User: The target is the Nbr1 FW domain-containing protein from Anopheles.

Target sequence: MDPTDEEASANQLSSDDIEQNFLTQFSSMVTTDKEELIHQFQSIGENVNYSTATFFLDMTNWNLQAAVGCYFDFMAQNRQPSMKLLNDITVGKGEKITPNTAIKLTWLLQNNGEVAWPSGTYVSLRQIPNLREQNIPLSYEDLKYYVPAVLPNDTVTVSVQLVSPSTVGLFETVWSIYTPSGISFGDNIISRIEVSADGTMAVTQQFSHLQTSSTAELNPQQNAPESQPNQLDDSEMWG

Starting binder: SNLTLPERLELQILDLTGRRRTVREAFEADPGASSGIRLARRDRIAEYSRMVFSLIYQLPEADAAAAQ

The two are predicted to dock like this:
């Protein structure tokens, strides 16, 4: 496949016109600014090829600090992390959800790679395929669900929160796990939900929470110190 | 085919970077596209990134072979 940048730069054909000469100079100055960022990247990165610097800068919208950070995170990991979805263990799985209702999705994930997941690894919503053009209105910061460093072959339970759409129907959400640099790895996690006025999933989840709290009240645990892991939905990993 | 292996890898990285940029720009320029189109563009961007990462991993070995 031929690069298209050379075809897009046809303005070199009009460099004799004074007005076109000004526009060509301006275009060249913009290109020079990107070339300067590439050279700065190569200076910081030590022995970084021009093509590698160009890729990381393009990936980060030409933000030098972000590009260099992504590069060093990439180079510090000689092996890529990996993840396998073992099971969807959502409380109330298979039940319908009322509209505009917050629910918790829970998955059992395994590190099926050869390296521990780096500190700052997170799960986030990737996109909602199969939905008509309606985006779920989640803040960007609410989409990052940080996970602990998980050793190879170990598992972790991860929970995320999703607010159901206002319309009834069948919806599919896609979630991914990311390095701190924002590079996805492992399986895509697909969660299908059915929204209906008769939905019970949120009530089932709340009832499950109440049952755990009632058990704790009836038999108060001596492990109330704040250093104890949470017992409601992922305590086995911490305990 | 006068290019060394590392030179061929670098040209592939640049070509794929350009292709990824084109799809990303289309994705950002058309937020009103159908969800199927938007998903396909997101997947293509991710695929290009994985291809580039694979090539970047090959560069040290290719450089060593070219010194042969």
């Amino acid at each position: 496949m031929d690069p298209t940048d050379e075809e897009a730069s046809a303005n070199q054909l009009s460099s004799d016109d004074i007005e076109q000469n000004f526009l060509t100079q301006f275009s060249s100055m913009v290109t020079t600014d990107k070339e300067e960022l590439i050279h700065q990247f190569q200076s910081i990165g030590e022995n970084v090829n021009y093509s590698t610097a160009t890729f990381f800068l393009d990936m980060t919208n030409w933000n030098l600090q972000a590009a260099v950070g992504c590069y060093f995170d990439f180079m510090a990991q000689n092996r890529q992390p990996s993840m396998k979805l073992l099971n969807d263990i959502t409380v109330g799985k298979g039940e319908k959800i009322t509209p505009n209702t917050a629910i918790k999705l829970t998955w059992l994930l395994q590190n099926n790679g050869e390296v521990a997941w780096p500190s700052g690894t997170y799960v986030s919503l990737r996109q909602i395929p199969n939905l008509r053009e309606q985006n779920i209105p989640l803040s960007y910061e609410d989409l990052k669900y940080y996970v602990p460093a998980v050793l190879p072959n170990d598992t972790v339970t991860v929970s995320v929160q999703l607010v159901s759409p206002s319309t009834v129907g069948l919806f599919e959400t896609v979630w991914s796990i990311y390095t701190p640099s924002g590079i996805s790895f492992g399986d895509n996690i697909i969660s299908r939900i059915e929204v209906s006025a008769d939905g019970t999933m949120a009530v089932t989840q709340q009832f499950s929470h109440l049952q755990t709290s009632s058990t704790a009240e009836l038999n108060p645990q001596q492990n109330a110190p704040e250093s104890q892991p949470n017992q409601l939905d992922d305590s086995e990993m911490w305990g | 085919s006068n290019l060394t292996l590392p030179e061929r890898l670098e040209l592939q990285i640049l070509d794929l970077t350009g292709r990824r940029r084109t799809v990303r720009e289309a994705f950002e320029a058309d937020p009103g596209a159908s969800s199927g189109i938007r998903l396909a563009r997101r997947d293509r961007i991710a695929e290009y990134s994985r291809m580039v990462f694979s090539l970047i991993y090959q560069l040290p070995e290719a450089d060593a072979a070219a010194a042969q």

Model: All structures and binding effects here are computed predictions, not experimental findings.

User: True or false: I13Y/L59T strengthens binding to the target.

Model: False; predicted binding gets far weaker. In the starting binder, Ile13 on the first helix rests against target Ser51, and Leu59 on the second against target Asn49. The variant cannot be placed reliably, so its contacts are unknown. Tyrosine may be too bulky or threonine too short, but the effects cannot be separated. The starting design remains the baseline.

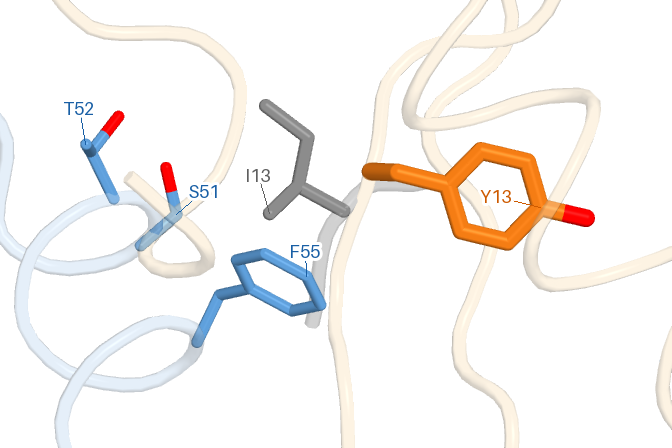
I13Y near target Ser51, Thr52 and Phe55, with the old side chain gray, the new one orange and target residues blue. In every panel, a dashed line is a polar contact in that particular model; only those that persist from model to model count as bonds in the text.

User: Is T17E/Y57Q expected to keep, gain or lose binding?

Model: It is expected to lose much of its binding. Binder Thr17 lies against target Phe55 and Asp58, while binder Tyr57 touches target Phe74 and Gln80 and hydrogen-bonds to the Gln77 backbone. No dependable complex emerges for the variant. Glutamate could repel Asp58, and glutamine gives up an aromatic ring beside Phe74; either might hurt.

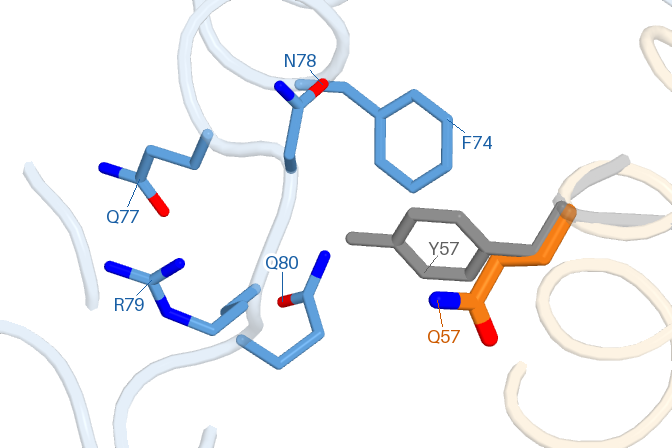
Y57Q beside target Phe74, Gln77 and Gln80.

User: Assess whether T17F/R42N is likely to gain or lose affinity.

Model: A large loss is predicted. Binder Arg42 has no lasting target contact, whereas Thr17 sits against target Phe55 and Asp58, where a phenyl ring might not fit. That is only an inference, since the variant's placement is uncertain and the changes come together.

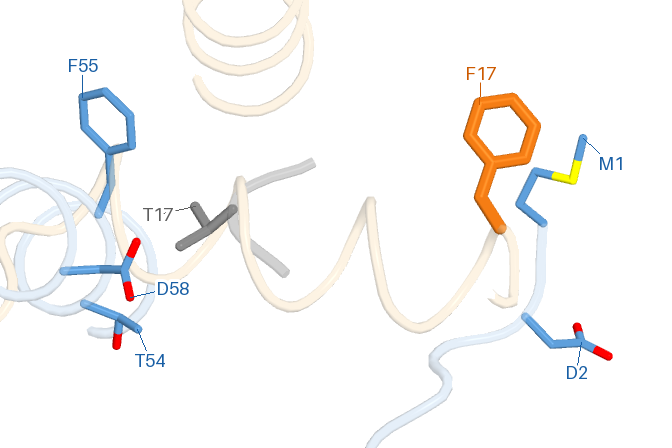
T17F with target Thr54, Phe55 and Asp58.

User: I'm deciding whether to order S35T/L59G. Does it bind better or worse than the baseline?

Model: Far worse; modelled binding drops, leaving no trustworthy arrangement. Binder Ser35 has no stable contact to lose. Glycine at 59 removes the side chain that meets target Asn49 and could loosen the second helix, though a contribution from S35T cannot be excluded.

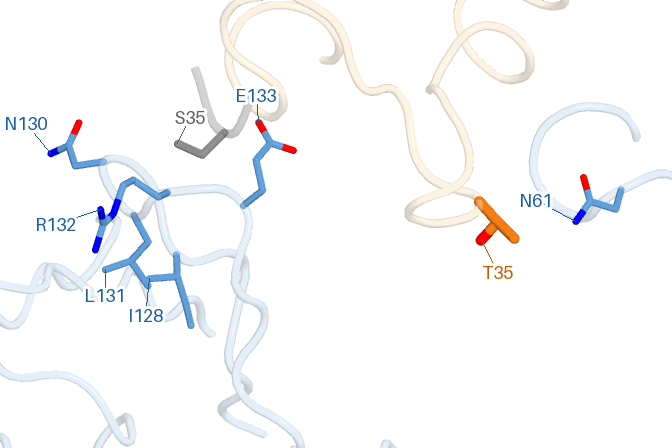
S35T with target Asn61, Ile128 and Leu131 nearby.

User: Does R50Y favour binding or disfavour it?

Model: It strongly disfavours it in the prediction. Binder Arg50 hydrogen-bonds to target Ser184 but lies near the like charge of target Arg126. Tyrosine would remove that repulsion, yet the variant finds no clear position. Arginine's reach or hydrogen bond may matter more in this baseline than the charge penalty.

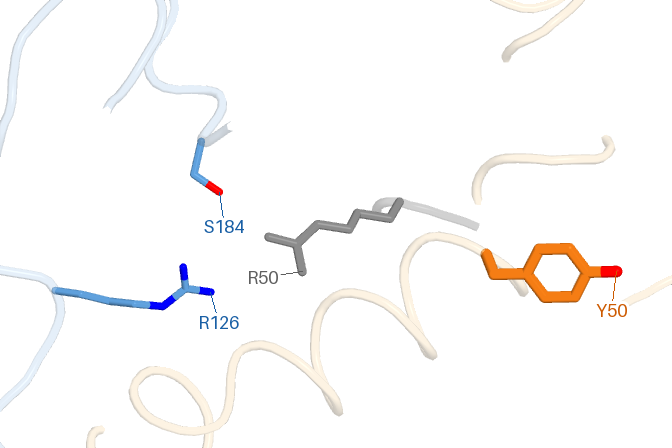
R50Y beside target Arg126 and Ser184.

User: True or false: A33P strengthens binding.

Model: False; computed binding is much weaker. Binder Ala33 sits in a loop without a persistent target contact, and the variant has no reliable placement, so contacts do not explain the loss. Proline may restrict the loop in a way that misaligns the helices.

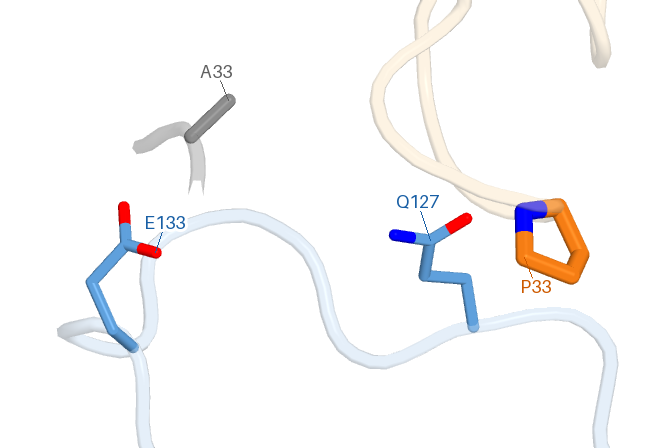
A33P with target Gln127 and Glu133.

User: Should R42Y/I56M keep, gain or lose binding?

Model: It is predicted to lose heavily. Binder Arg42 makes no regular contact, but Ile56 nestles among target Thr52, Phe55 and Phe74. A compact, branched side chain may suit that largely hydrophobic patch better than flexible methionine. With paired changes and no credible new complex, the cause stays open.

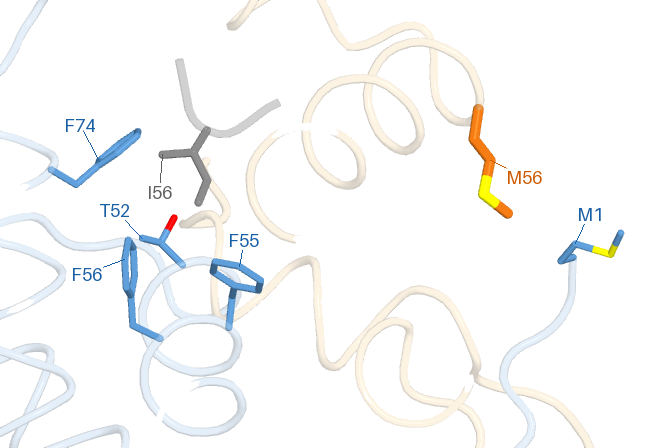
I56M among target Thr52, Phe55, Phe56 and Phe74.

User: Assess whether L59K is likely to gain or lose affinity.

Model: Expected affinity falls sharply. Binder Leu59 leans on target Asn49, and where lysine would sit is unresolved. This round isolates position 59, and suggests that leucine's shape and nonpolar surface matter there, consistent with the earlier threonine and glycine variants.

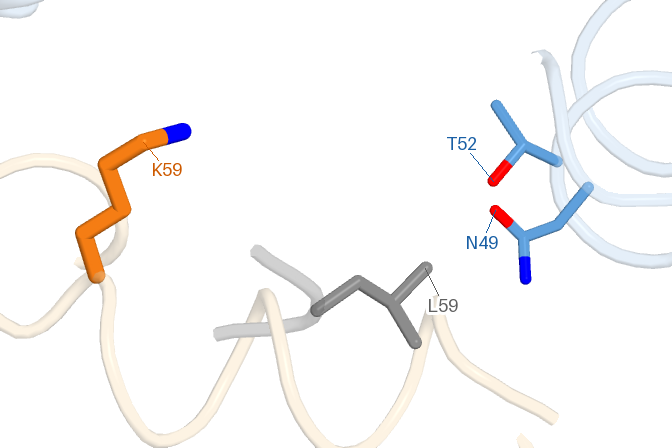
L59K next to target Asn49 and Thr52.

User: If I order R38D, should it bind better or worse than the baseline?

Model: Much worse, by prediction. Binder Arg38, on the second helix, holds no steady contact, and the variant cannot be positioned with confidence. The contacts offer no explanation, although reversing a charge could disturb the binder's own electrostatics.

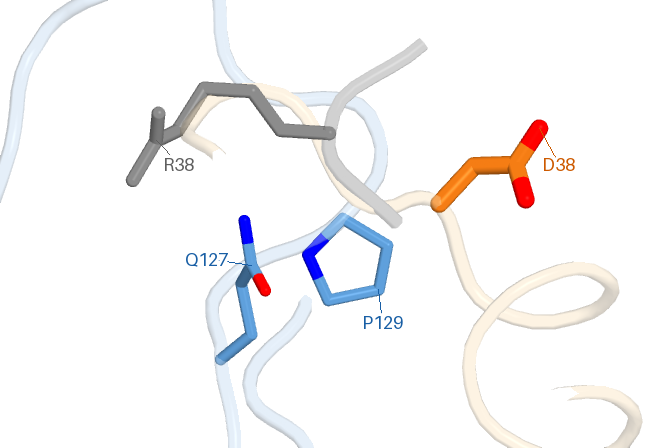
R38D with target Gln127 and Pro129.

User: Does L39Q favour binding or disfavour it?

Model: It strongly favours predicted binding, and this variant becomes the baseline. Neither leucine nor glutamine at this second-helix position touches the target consistently, but the binder settles differently. The benefit is presumably indirect, perhaps through how the helices sit, since no contact of Gln39 accounts for it.

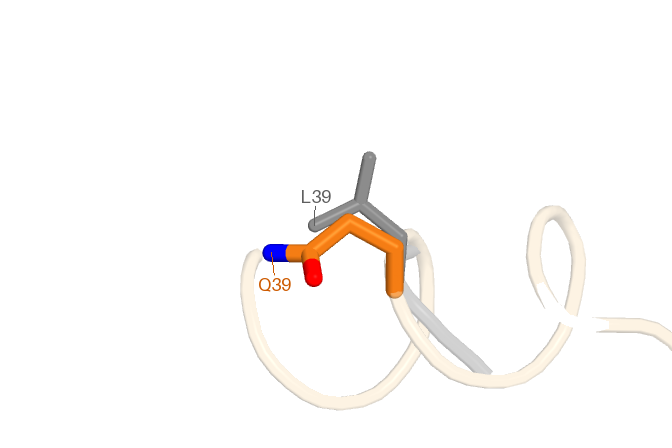
L39Q on the binder, with no target residue close enough to be drawn.

User: True or false: Q39E/F53M strengthens binding.

Model: False; modelled binding is essentially unchanged. Binder position 39 stays out of contact. Binder Phe53 lies against target Phe55, Phe56 and Phe74; as the binder shifts, methionine keeps Phe55 and Phe74 but leaves Phe56. Its flexible nonpolar chain seems an adequate substitute, unless the changes offset each other. Neither is carried forward from this round.

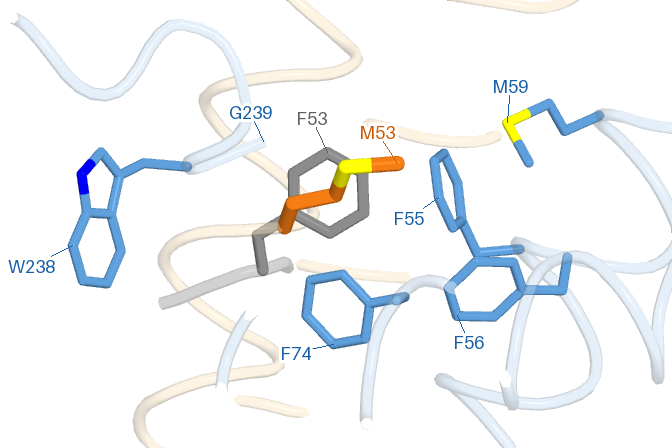
F53M among target Phe55, Phe56, Met59 and Phe74.

User: Is R8L expected to keep, gain or lose binding?

Model: It is expected to lose binding, so the baseline stays. Binder Arg8, on the first helix, only grazes target Ser15, and leucine makes no lasting contact. The binder moves, bringing its Tyr57 against target Phe74. These small differences do not readily explain the decline.

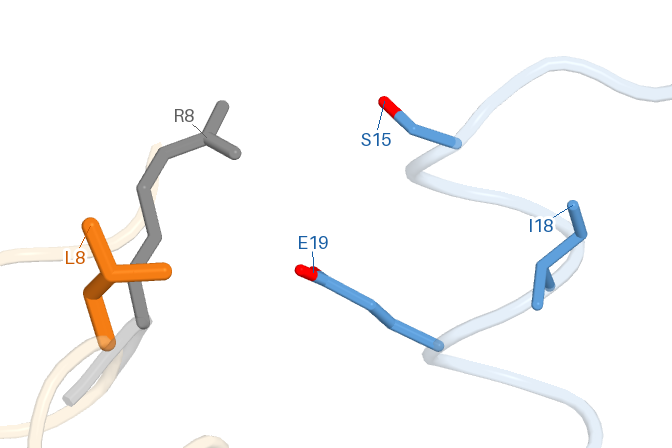
R8L near target Ser15, Ile18 and Glu19.

User: Assess whether F53M/P60M is likely to gain or lose affinity.

Model: It is predicted to gain affinity, and both changes join L39Q in the baseline. Binder Met53 again keeps target Phe55 and Phe74 while giving up Phe56. Binder Pro60 has no stable contact, but Met60 reaches target Met75, and the repositioned binder brings Tyr57 onto target Phe74. Added nonpolar contact and removal of a proline from a helix make P60M a plausible contributor, though it is not tested alone.

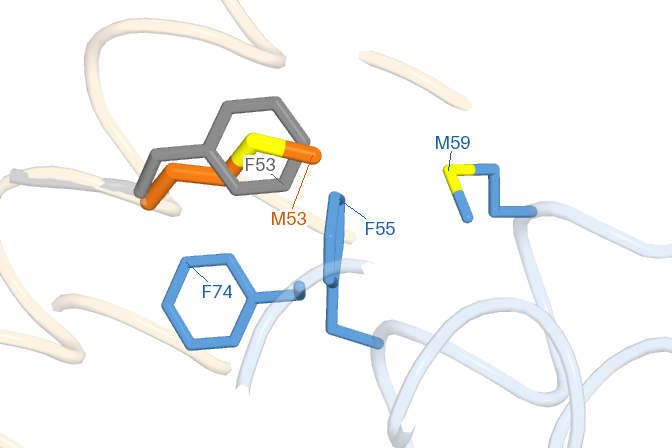
F53M beside target Phe55, Met59 and Phe74.

User: I'm considering ordering S54D/Y57I. Does it bind better or worse than the baseline?

Model: Neither; predicted binding is about the same, and the baseline stands. Binder position 54 makes no sustained contact either way. Ile57 meets target Phe74 and Asn78 just as Tyr57 does, suggesting that nonpolar bulk can serve without a ring. The binder shifts, and its Glu10 loses a hydrogen bond to the backbone of target Tyr50.

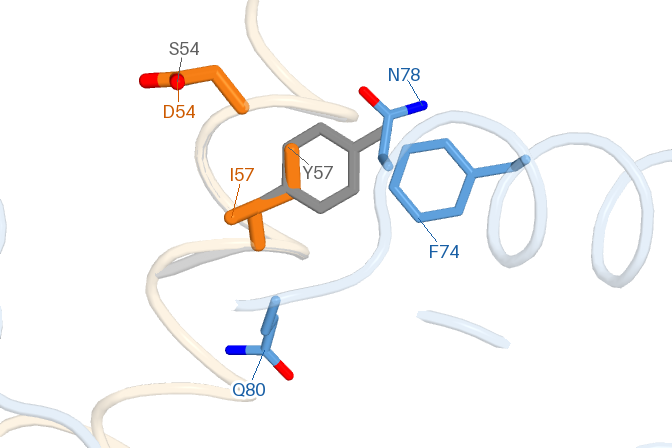
S54D/Y57I with target Phe74, Asn78 and Gln80.

User: Does E10L/D63E favour binding or disfavour it?

Model: It greatly disfavours computed binding. In the baseline, binder Glu10 lies against target Asn49 and Ser51, hydrogen-bonding to the Ser51 side chain and the backbone of Tyr50 and Ser51. Binder Asp63 hydrogen-bonds to target Asn49. The variant's contacts are uncertain, but leucine's side chain cannot form such bonds, and a longer acid at 63 might overshoot its partner.

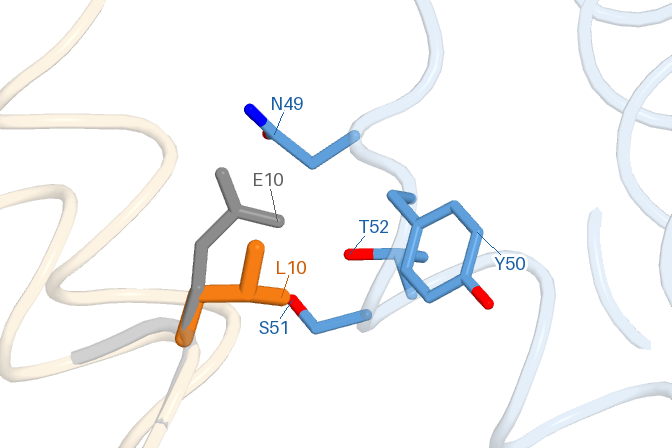
E10L beside target Asn49, Tyr50 and Ser51.

User: True or false: E10W/L59I strengthens binding.

Model: False; binding is predicted to weaken drastically, with no well-defined complex. Tryptophan replaces the binder carboxylate that bonds to target Tyr50 and Ser51, while isoleucine alters the branching beside target Asn49. Both positions appear in earlier losses, so either could be responsible.

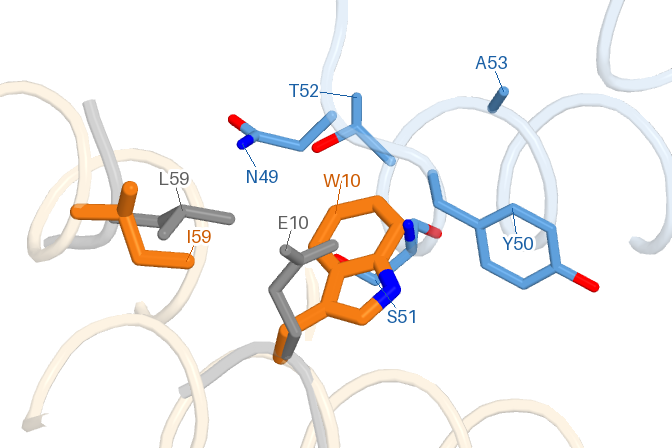
E10W/L59I with target Asn49, Tyr50, Ser51 and Thr52.

User: Would you expect R20F/M53L to keep, gain or lose binding?

Model: The expectation is a loss, so neither change is kept. Binder Arg20 touches target Met59, and Phe20 keeps that contact while adding target Phe55. Binder Leu53 retains methionine's contacts with target Phe55 and Phe74 and adds Phe56. The extra packing does not explain the result; the accompanying shift, or losing a positive charge near target Asp58, might outweigh it.

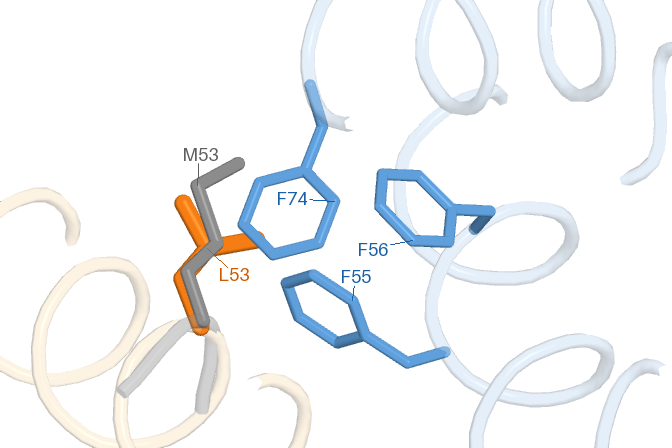
M53L against target Phe55, Phe56 and Phe74.

User: Assess whether M53K is likely to gain or lose affinity.

Model: Likely neither; predicted affinity holds, and the baseline keeps Met53. Binder Lys53 lies against target Phe55 and Phe74 as methionine does. Its long hydrocarbon stem can probably cover the rings while the charged tip stays in water.

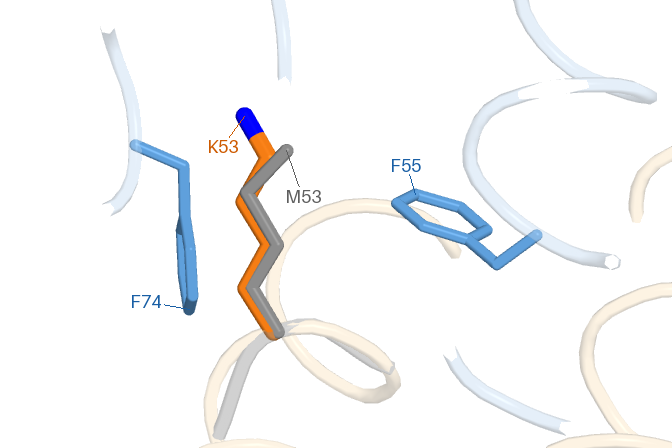
M53K against target Phe55 and Phe74.

User: Which design comes out best overall, and what does this target want from a binder?

Model: The best carries L39Q/F53M/P60M and is predicted to bind far better than the start, with a confidently modelled interface.

Final binder: SNLTLPERLELQILDLTGRRRTVREAFEADPGASSGIRQARRDRIAEYSRMVMSLIYQLMEADAAAAQ

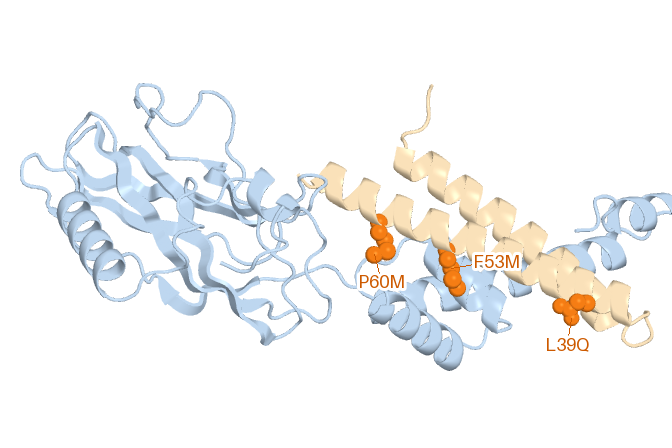
The final complex, with the target pale blue, the binder pale orange and the L39Q/F53M/P60M side chains as orange spheres.

The predictions favour a first helix with polar anchors on either side of modest packing residues. Binder Glu10 hydrogen-bonds to target Tyr50 and Ser51, while binder Arg21 and Arg24 form salt bridges with target Asp58. Between them, binder Ile13 and Leu14 cover the area around target Ser51, Thr17 meets target Asp58, and Arg20 meets target Met59. These roles rest on modelled contacts and, for some positions, paired changes.

On the second helix, they favour nonpolar surface against target Phe55, Phe74 and Met75, supplied by binder Val52, Met53, Ile56, Tyr57 and Met60. Position 53 appears to accept phenylalanine, methionine or lysine, and 57 tyrosine or isoleucine. Binder Leu59 and Asp63 engage target Asn49. Outside the direct contacts, glutamine is strongly preferred to leucine at binder position 39.

The predictions argue against replacing binder Leu59 and, less directly, against removing Glu10's carboxylate, enlarging Thr17 or exchanging Ile56. They also disfavour R8L, A33P, R38D and R50Y, so positions outside the main patch are not automatically free to vary, and added hydrophobic contact alone does not ensure better predicted binding.